# Shaping a minibinder against adenosylmethionine decarboxylase

The target is adenosylmethionine decarboxylase, an enzyme of polyamine synthesis, from the Parcubacteria group; the sequence may cover just one domain. The site is mostly a face of β-strands, with aromatic and aliphatic side chains bordered by charged ones. The binder is a helical protein of 70 residues.

Target: MSEEEVLHVGKETLAEFSGCRRIFKTAGTYRKHAVAAAKAAGATVKNAAAFHSGIGPGFRENGRQSISHTFSRAAITIVVVLAESHIAIHTWPEFKFVAVDIFTCGEKAINKKAIEYLKKIFQPKEVKTESFRRRVRIFPD

Starting binder: MRKVDQAEVDRFIRELKLTPRNAADLERVADHLELMTQRLVSRGYKIDQEEEENHIRFLRAVAKKLKEMQ

A model of the two together, with the target as the first chain:
Amino acid sequence: MSEEEVLHVGKETLAEFSGCRRIFKTAGTYRKHAVAAAKAAGATVKNAAAFHSGIGPGFRENGRQSISHTFSRAAITIVVVLAESHIAIHTWPEFKFVAVDIFTCGEKAINKKAIEYLKKIFQPKEVKTESFRRRVRIFPD
Amino acid sequence: MRKVDQAEVDRFIRELKLTPRNAADLERVADHLELMTQRLVSRGYKIDQEEEENHIRFLRAVAKKLKEMQ
Repeated sequence: MSEEEVLHVGKETLAEFSGCRRIFKTAGTYRKHAVAAAKAAGATVKNAAAFHSGIGPGFRENGRQSISHTFSRAAITIVVVLAESHIAIHTWPEFKFVAVDIFTCGEKAINKKAIEYLKKIFQPKEVKTESFRRRVRIFPD
Repeated sequence: MRKVDQAEVDRFIRELKLTPRNAADLERVADHLELMTQRLVSRGYKIDQEEEENHIRFLRAVAKKLKEMQ
């Protein structure tokens, strides 16, 4: 008997925010906004973490800075939710540029609502989006 | 080339409560960062590519660890 695969049809939106008037420097701020964006899309959030280059989740809580970079700092916020949803945010503050990947499953999930939330937060002058449907494999536990 | 700190990988997995089935999620996040880095470089942005590769390598190491936990 072959192993059962469950194929979902999800929606992915890649967004490029240019000319952002607000960009943040703390991982906690990105985590908060990524969770809120996922909720705005109707996704269920199980957990989220964010880190800065050379710093793992929670390292900042000890009052220490690990690494500083001269030209590029990327803050990565990963939202991992059940039902095959995620949001990834990468920032380049020196270019006022933010890249967003939103993947949601379920017929009620609306990626546009997450994008609209993040537009309010980052206040970009220009947004480019690419949206497409994709099939993903889920293996039951 | 910066060596991936396995203790940070383990902490990341614990704090996010990741399971082996999330390995694909981490590979997807890494692929997205790689794509966007390549796009910005091709558009003439002065990207610190070594630092971006360090981040990508970390994300893929998390995925690898998750696969090994099967």

All structures and changes in binding here are computed, not measured. Substitutions are always in the binder, and each design is built from and compared with the best design so far.

## Design 1

Q: Binder L18 has no lasting contact, and loop residue Y45 rests on target F95. Do L18M and Y45W enhance binding?

A: No, predicted binding is about the same. M18 stays free, while W45 reaches target F97 as well as F95. This aromatic patch seems to accept a larger ring without rewarding it.

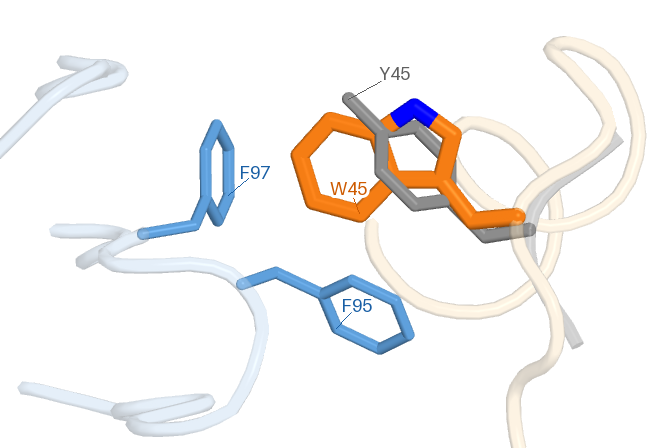
Y45W beside target F95 and F97, with the old side chain gray, the new one orange and target residues blue. The close-ups each come from a single predicted structure, whose polar contacts are dashed; the description keeps to bonds found in a majority of the models.

## Design 2

Q: Binder L16 lies against target A48 and A49, and V29 against target I78 and A88. Do L16M and V29W bring about stronger binding?

A: No, modelled binding roughly matches the reference. M16 trades target A48 for a backbone hydrogen bond with N47, and W29 adds one to target H86. The binder shifts, perhaps to accommodate tryptophan.

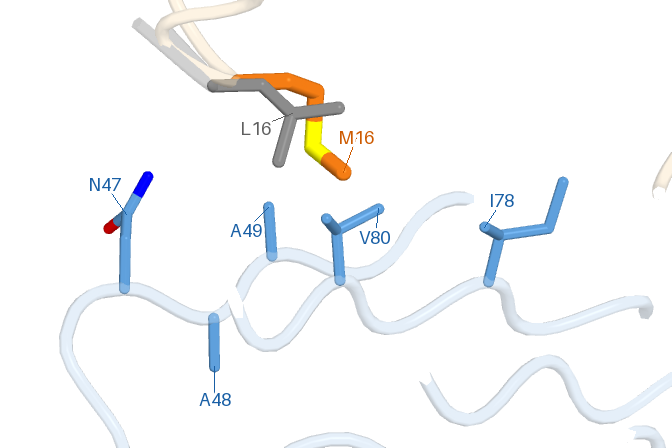
L16M near target N47, A48 and A49.

## Design 3

Q: Binder F12 sits on target F51, and K17 grazes target N47. Would ordering F12E with K17R give me a better binder?

A: No, an equivalent one is predicted. The binder moves, but E12 still meets target F51 and R17 still grazes N47. Position 12 apparently need not be aromatic.

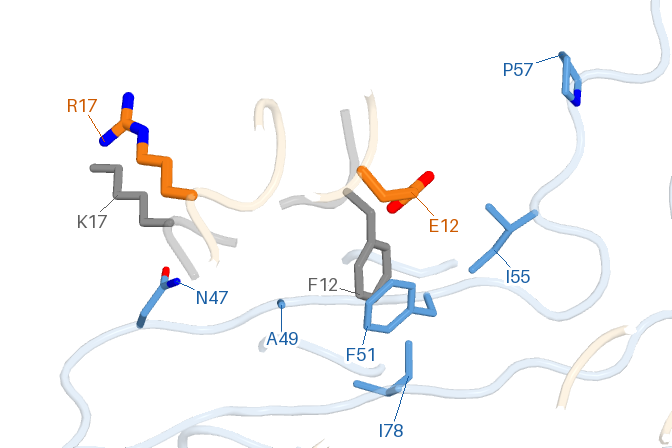
F12E and K17R near target N47, A49 and F51.

## Design 4

Q: Binder R21 makes no stable contact, while L40 nestles against target W92 and F97. Are R21K and L40Y likely to hurt the interaction?

A: Yes, the prediction is worse. K21 remains unengaged. Y40 keeps both aromatic partners and hydrogen-bonds to target E16, but binder E52 stops leaning on target W92. Tyrosine may fit this hydrophobic spot less well than leucine.

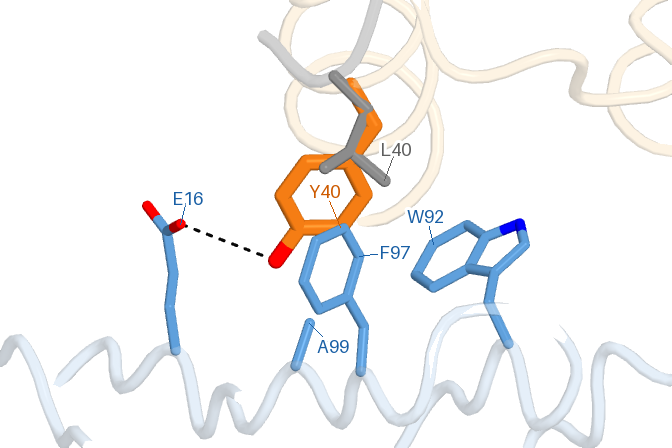
L40Y among target E16, W92 and F97.

## Design 5

Q: Binder R11 is unengaged, I47 contacts target W92 and F95, H55 hydrogen-bonds to target S53 and touches I76, and L59 skims target I78. Is combining R11D, I47A, H55T and L59A affinity-enhancing, affinity-reducing or neutral?

A: Affinity-reducing, by prediction. A47 loses target W92, A59 loses I78, and T55 turns to target F51 and the G54 backbone as the binder shifts. Trimming hydrophobic side chains plausibly costs burial, though no substitution is isolated.

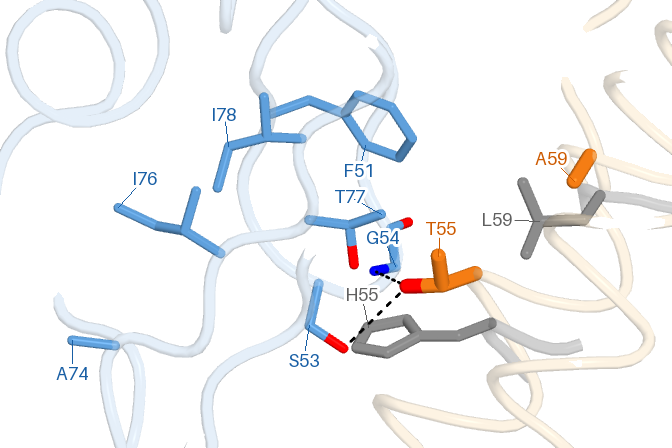
H55T and L59A near target F51, S53, G54 and I78.

## Design 6

Q: Binder L33 lies on target H90 and W92, R43 forms a salt bridge with target E16, D48 brushes target S72, and F58 is free. Do L33P, R43E, D48N and F58Y enhance binding?

A: No, predicted binding falls sharply, and the binder cannot be placed reliably. Proline probably disrupts the second helix, and E43 would face a like charge at target E16. Either could be responsible.

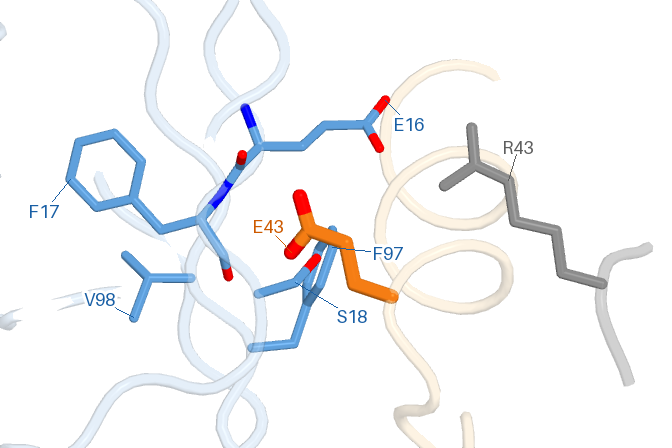
R43E, laid onto the earlier design's pose, near target E16 and F97.

## Design 7

Q: Binder R39 forms salt bridges with target E16 and E130; K17 and D48 graze target N47 and S72, and F58 is free. Do K17Y, R39E, D48Y and F58L bring about stronger binding?

A: No, modelled binding is far weaker, with no trustworthy arrangement of the complex. R39E is the leading suspect, since it puts an acid beside the target's glutamates.

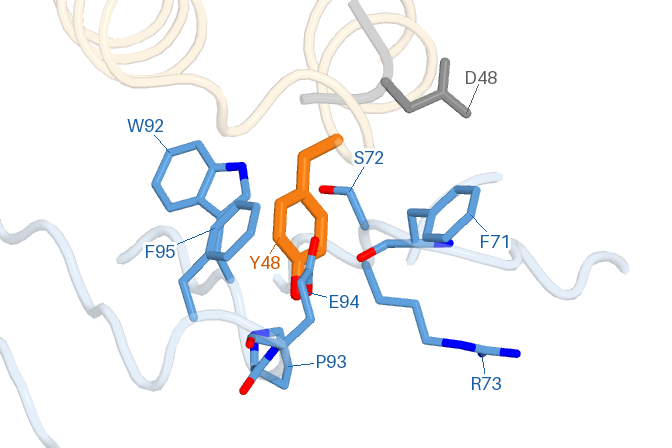
D48Y, laid onto the earlier design's pose, near target S72, R73 and W92.

## Design 8

Q: Binder D25 lightly touches target V80 and E84, and Y45 rests on target F95. Would ordering D25H with Y45P give me a better binder?

A: No, a worse one is predicted. H25 hydrogen-bonds to target H86 and meets S85 and F103. P45 keeps target F95, but the binder shifts and its I47 leaves target W92. Proline may reshape the loop at a cost H25 cannot repay.

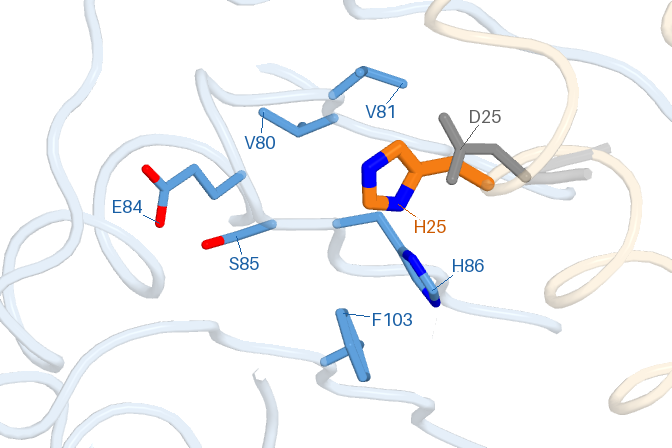
D25H near target S85, H86 and F103.

## Design 9

Q: Binder L16 contacts target A48 and A49, Y45 target F95, and H55 target S53 and I76; E51 skims target S53 and G54. Are L16M, Y45E, E51A and H55N likely to hurt the interaction?

A: Yes, badly, according to the prediction. A51 and N55 hydrogen-bond to the target backbone around G54, but the shifted binder loses its F12 contact with target F51, I47 with target W92, and R39 with target E130. Although E45 still touches target F95, a charge probably suits that aromatic patch poorly.

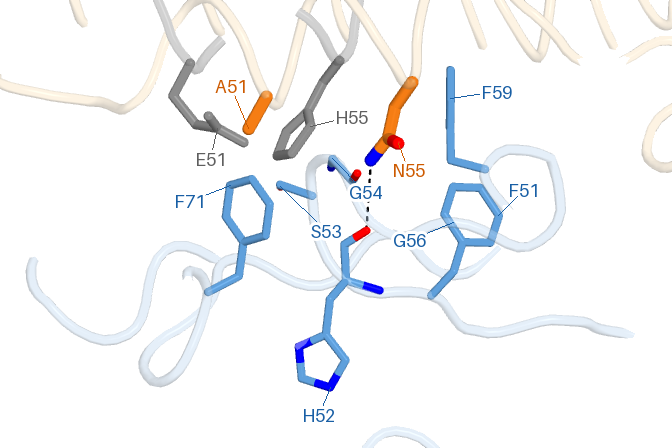
H55N and E51A near target F51, H52, S53 and G54.

## Design 10

Q: Binder L40 contacts target W92 and F97, and H55 hydrogen-bonds to target S53. Is combining L40A and H55F affinity-enhancing, affinity-reducing or neutral?

A: Strongly affinity-reducing, as computed. A40 loses target W92. F55 lies against target F51, S53 and F71 but cannot make the hydrogen bond, and binder H32 slips off target H90. A gap beside W92 is a plausible cause, though F55 may contribute.

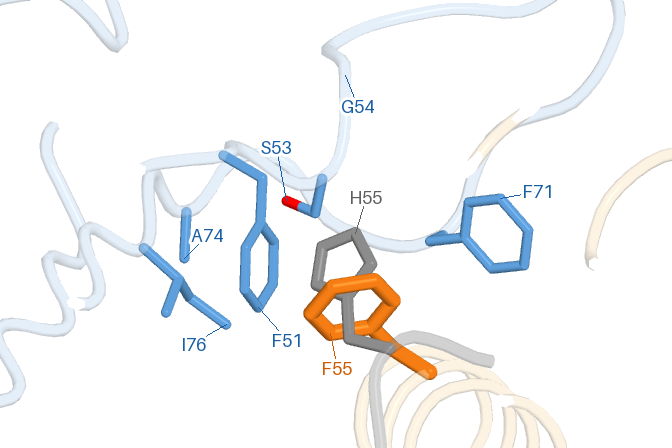
H55F among target F51, S53 and F71.

## Design 11

Q: Binder R11 has no regular partner, and Y45 rests on target F95. Do R11A and Y45P enhance binding?

A: No, they reduce predicted binding. A11 only grazes target I67. As in design 8, P45 keeps target F95 while the binder shifts and its I47 loses target W92. The repetition points toward proline.

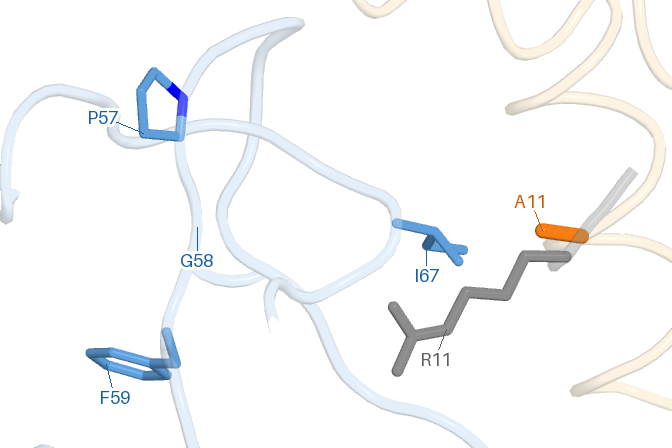
R11A near target P57, F59 and I67.

## Design 12

Q: Binder E15 makes a backbone hydrogen bond with target N47, R28 sits near the like-charged target R134, L40 contacts target W92 and F97, and E52 hydrogen-bonds to W92. Do E15R, R28A, L40R and E52D bring about stronger binding?

A: No, predicted binding weakens greatly, and no dependable complex emerges. Forcing R40's charge against the aromatic patch probably outweighs any relief from removing R28.

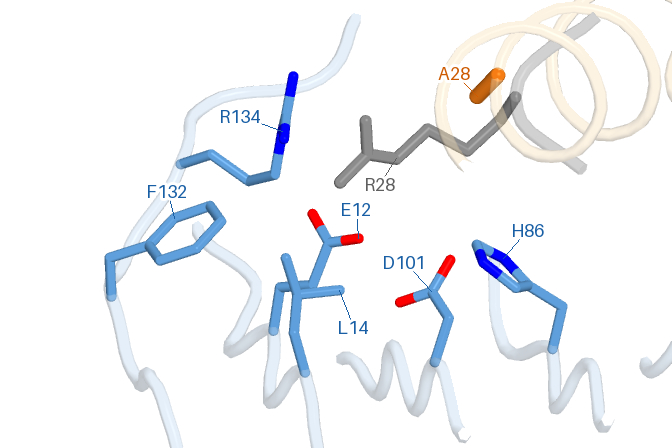
R28A, laid onto the earlier design's pose, near target H86, D101 and R134.

## Design 13

Q: Binder D25 lightly touches target V80 and E84, and N54 is unengaged. Would ordering D25S with N54Y give me a better binder?

A: Yes, a better one is predicted, and it becomes the best design so far. S25 sits against target H86 and hydrogen-bonds to it, Y54 brushes target F71, and binder E8 meets target I67. Removing an acid near target E84 may help. Bonding to H86 is not sufficient by itself, since several weaker designs do that too.

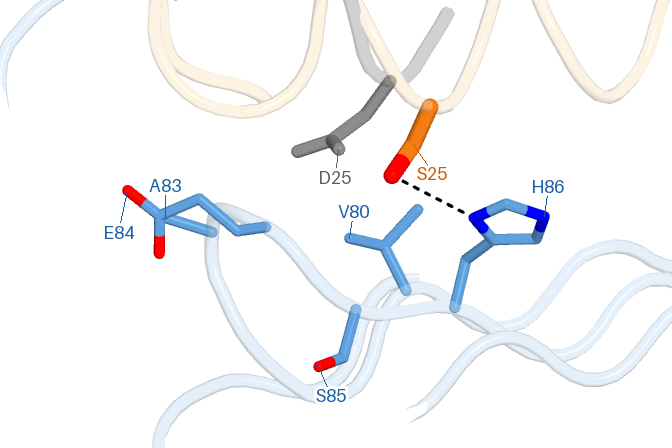
D25S near target V80, E84 and H86.

## Design 14

Q: Binder L26 is free, R43 pairs with target E16, E51 skims target F71 and R73, and E52 now bonds to both target R73 and W92. Are L26F, R43Q, E51R and E52K likely to hurt the interaction?

A: Yes, the prediction is worse. F26 reaches target V79 and R51 target S53, but Q43 loses its salt bridge and K52 merely leans on target W92. The binder shifts, and its R39 loses target E130. Poorer charge pairing is the likely reason.

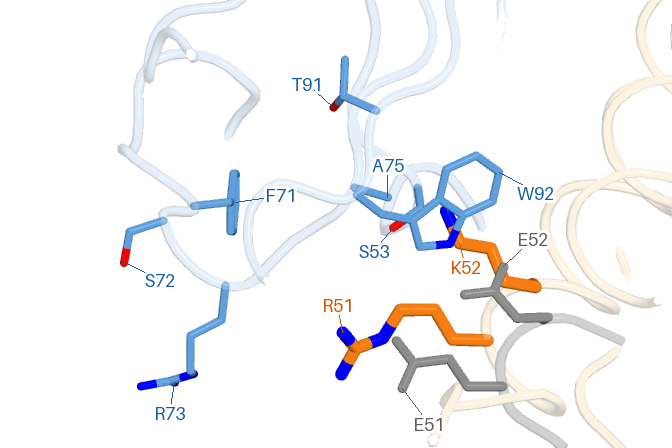
E51R and E52K near target S53, R73 and W92.

## Design 15

Q: Binder L16 lies on target A49, and N22 grazes target A83. Is combining L16N and N22S affinity-enhancing, affinity-reducing or neutral?

A: Predicted to be about neutral. N16 keeps target A49 and hydrogen-bonds to target R31, while S22 grazes target V81. Position 16 seems to tolerate a polar side chain.

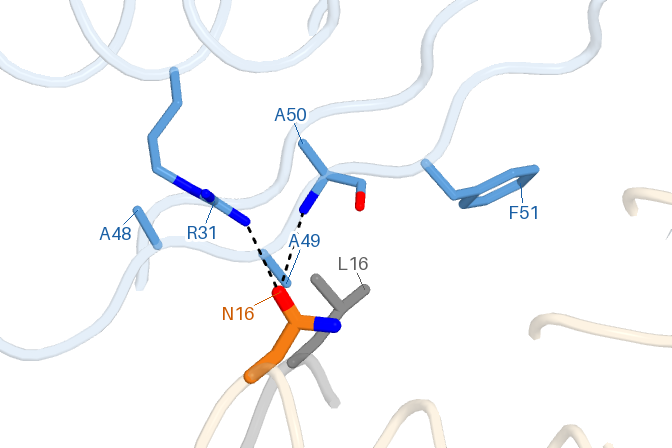
L16N near target R31 and A49.

## Design 16

Q: Binder F12 touches target F51, L26 is free, M36 contacts target E16, W92 and A99, and E52 bonds to target R73 and W92. Do F12V, L26S, M36I and E52P enhance binding?

A: No, predicted binding is essentially unaltered. V12 keeps target F51, and I36 adds target F97 to methionine's partners. P52 gives up both bonds and only skims target I76, so those bonds appear dispensable, unless I36 compensates.

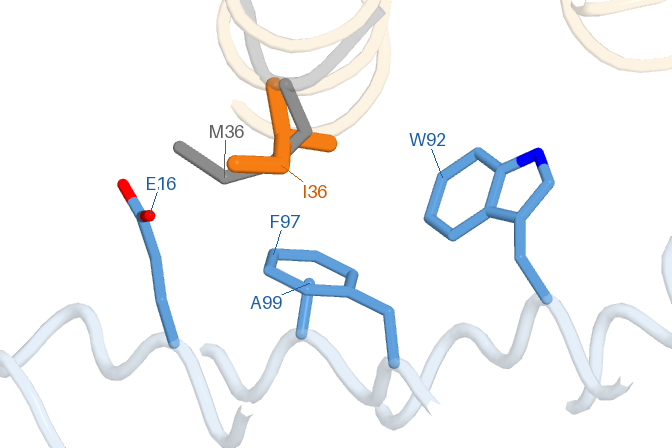
M36I among target E16, W92, F97 and A99.

## Design 17

Q: Binder R11 now touches target I67, A24 is free, V29 contacts target H86 and A88, and H55 grazes target F71. Do R11A, A24D, V29I and H55N bring about stronger binding?

A: Yes, stronger binding is predicted, and all four carry forward into the best design so far. I29 extends to target I78 and D24 meets target V136; A11 loses contact and N55 only brushes target S53. Isoleucine may fill its site better, and D24 may offset the positive charge of binder R28 and target R134. Neither effect is isolated.

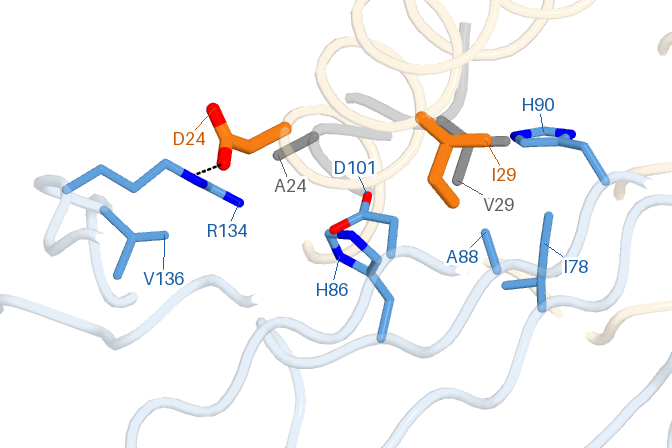
V29I and A24D near target I78, H86, R134 and V136.

## Design 18

Q: Binder K17 grazes target N47, I29 contacts target I78, H86 and A88, H32 covers target L14 and A99 through D101, and E52 hydrogen-bonds to target W92. Would ordering K17G, I29V, H32S and E52D give me a better binder?

A: No, an equivalent one is predicted. V29 loses target I78, S32 hydrogen-bonds to target H90 and D101, and D52 keeps the W92 bond. Serine's bonds may make up for lost surface, or isoleucine may matter little.

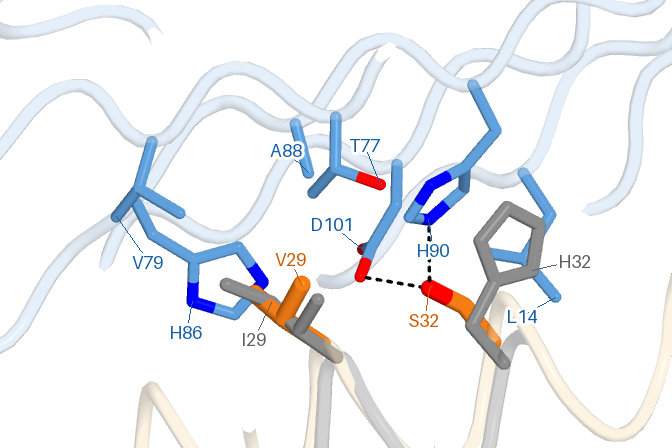
I29V and H32S near target H86, A88, H90 and D101.

## The resulting binder

Design 17 is the best overall, with a confidently modelled interface and better predicted binding than the start. It carries R11A, A24D, D25S, V29I, N54Y and H55N.

Final binder: MRKVDQAEVDAFIRELKLTPRNADSLERIADHLELMTQRLVSRGYKIDQEEEEYNIRFLRAVAKKLKEMQ

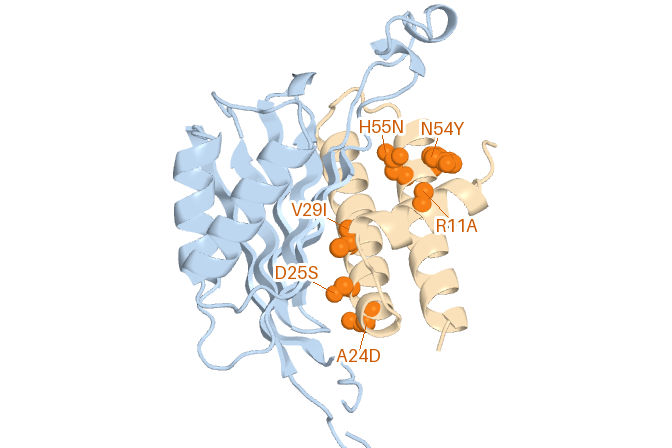
The final complex, with the target pale blue, the binder pale orange and side chains that differ from the start as orange spheres.

## What this target wants

Most substitutions come in groups, so these preferences are inferences. The predictions favor an intact second helix laying hydrophobic side chains across the target's strands: isoleucine or valine at binder 29 by target A88, leucine at 33, methionine or isoleucine at 36, and leucine at 40 on target W92 and F97. The following loop does best with an aromatic residue at 45 against target F95 and isoleucine at 47 against target W92.

Around this core, they favor binder R39 and R43 facing the acidic patch of target E16 and E130, and small, neutral S25 beside target H86, seen together with Y54. Binder positions 12, 16, 32 and 52 appear more tolerant.

The predictions disfavor proline at binder 33 or 45, acids at 39, 43 or 45, alanine at 47, and alanine, tyrosine or arginine at 40. New contacts elsewhere do not rescue predicted binding in designs that loosen their hold on target W92 through position 40 or 47.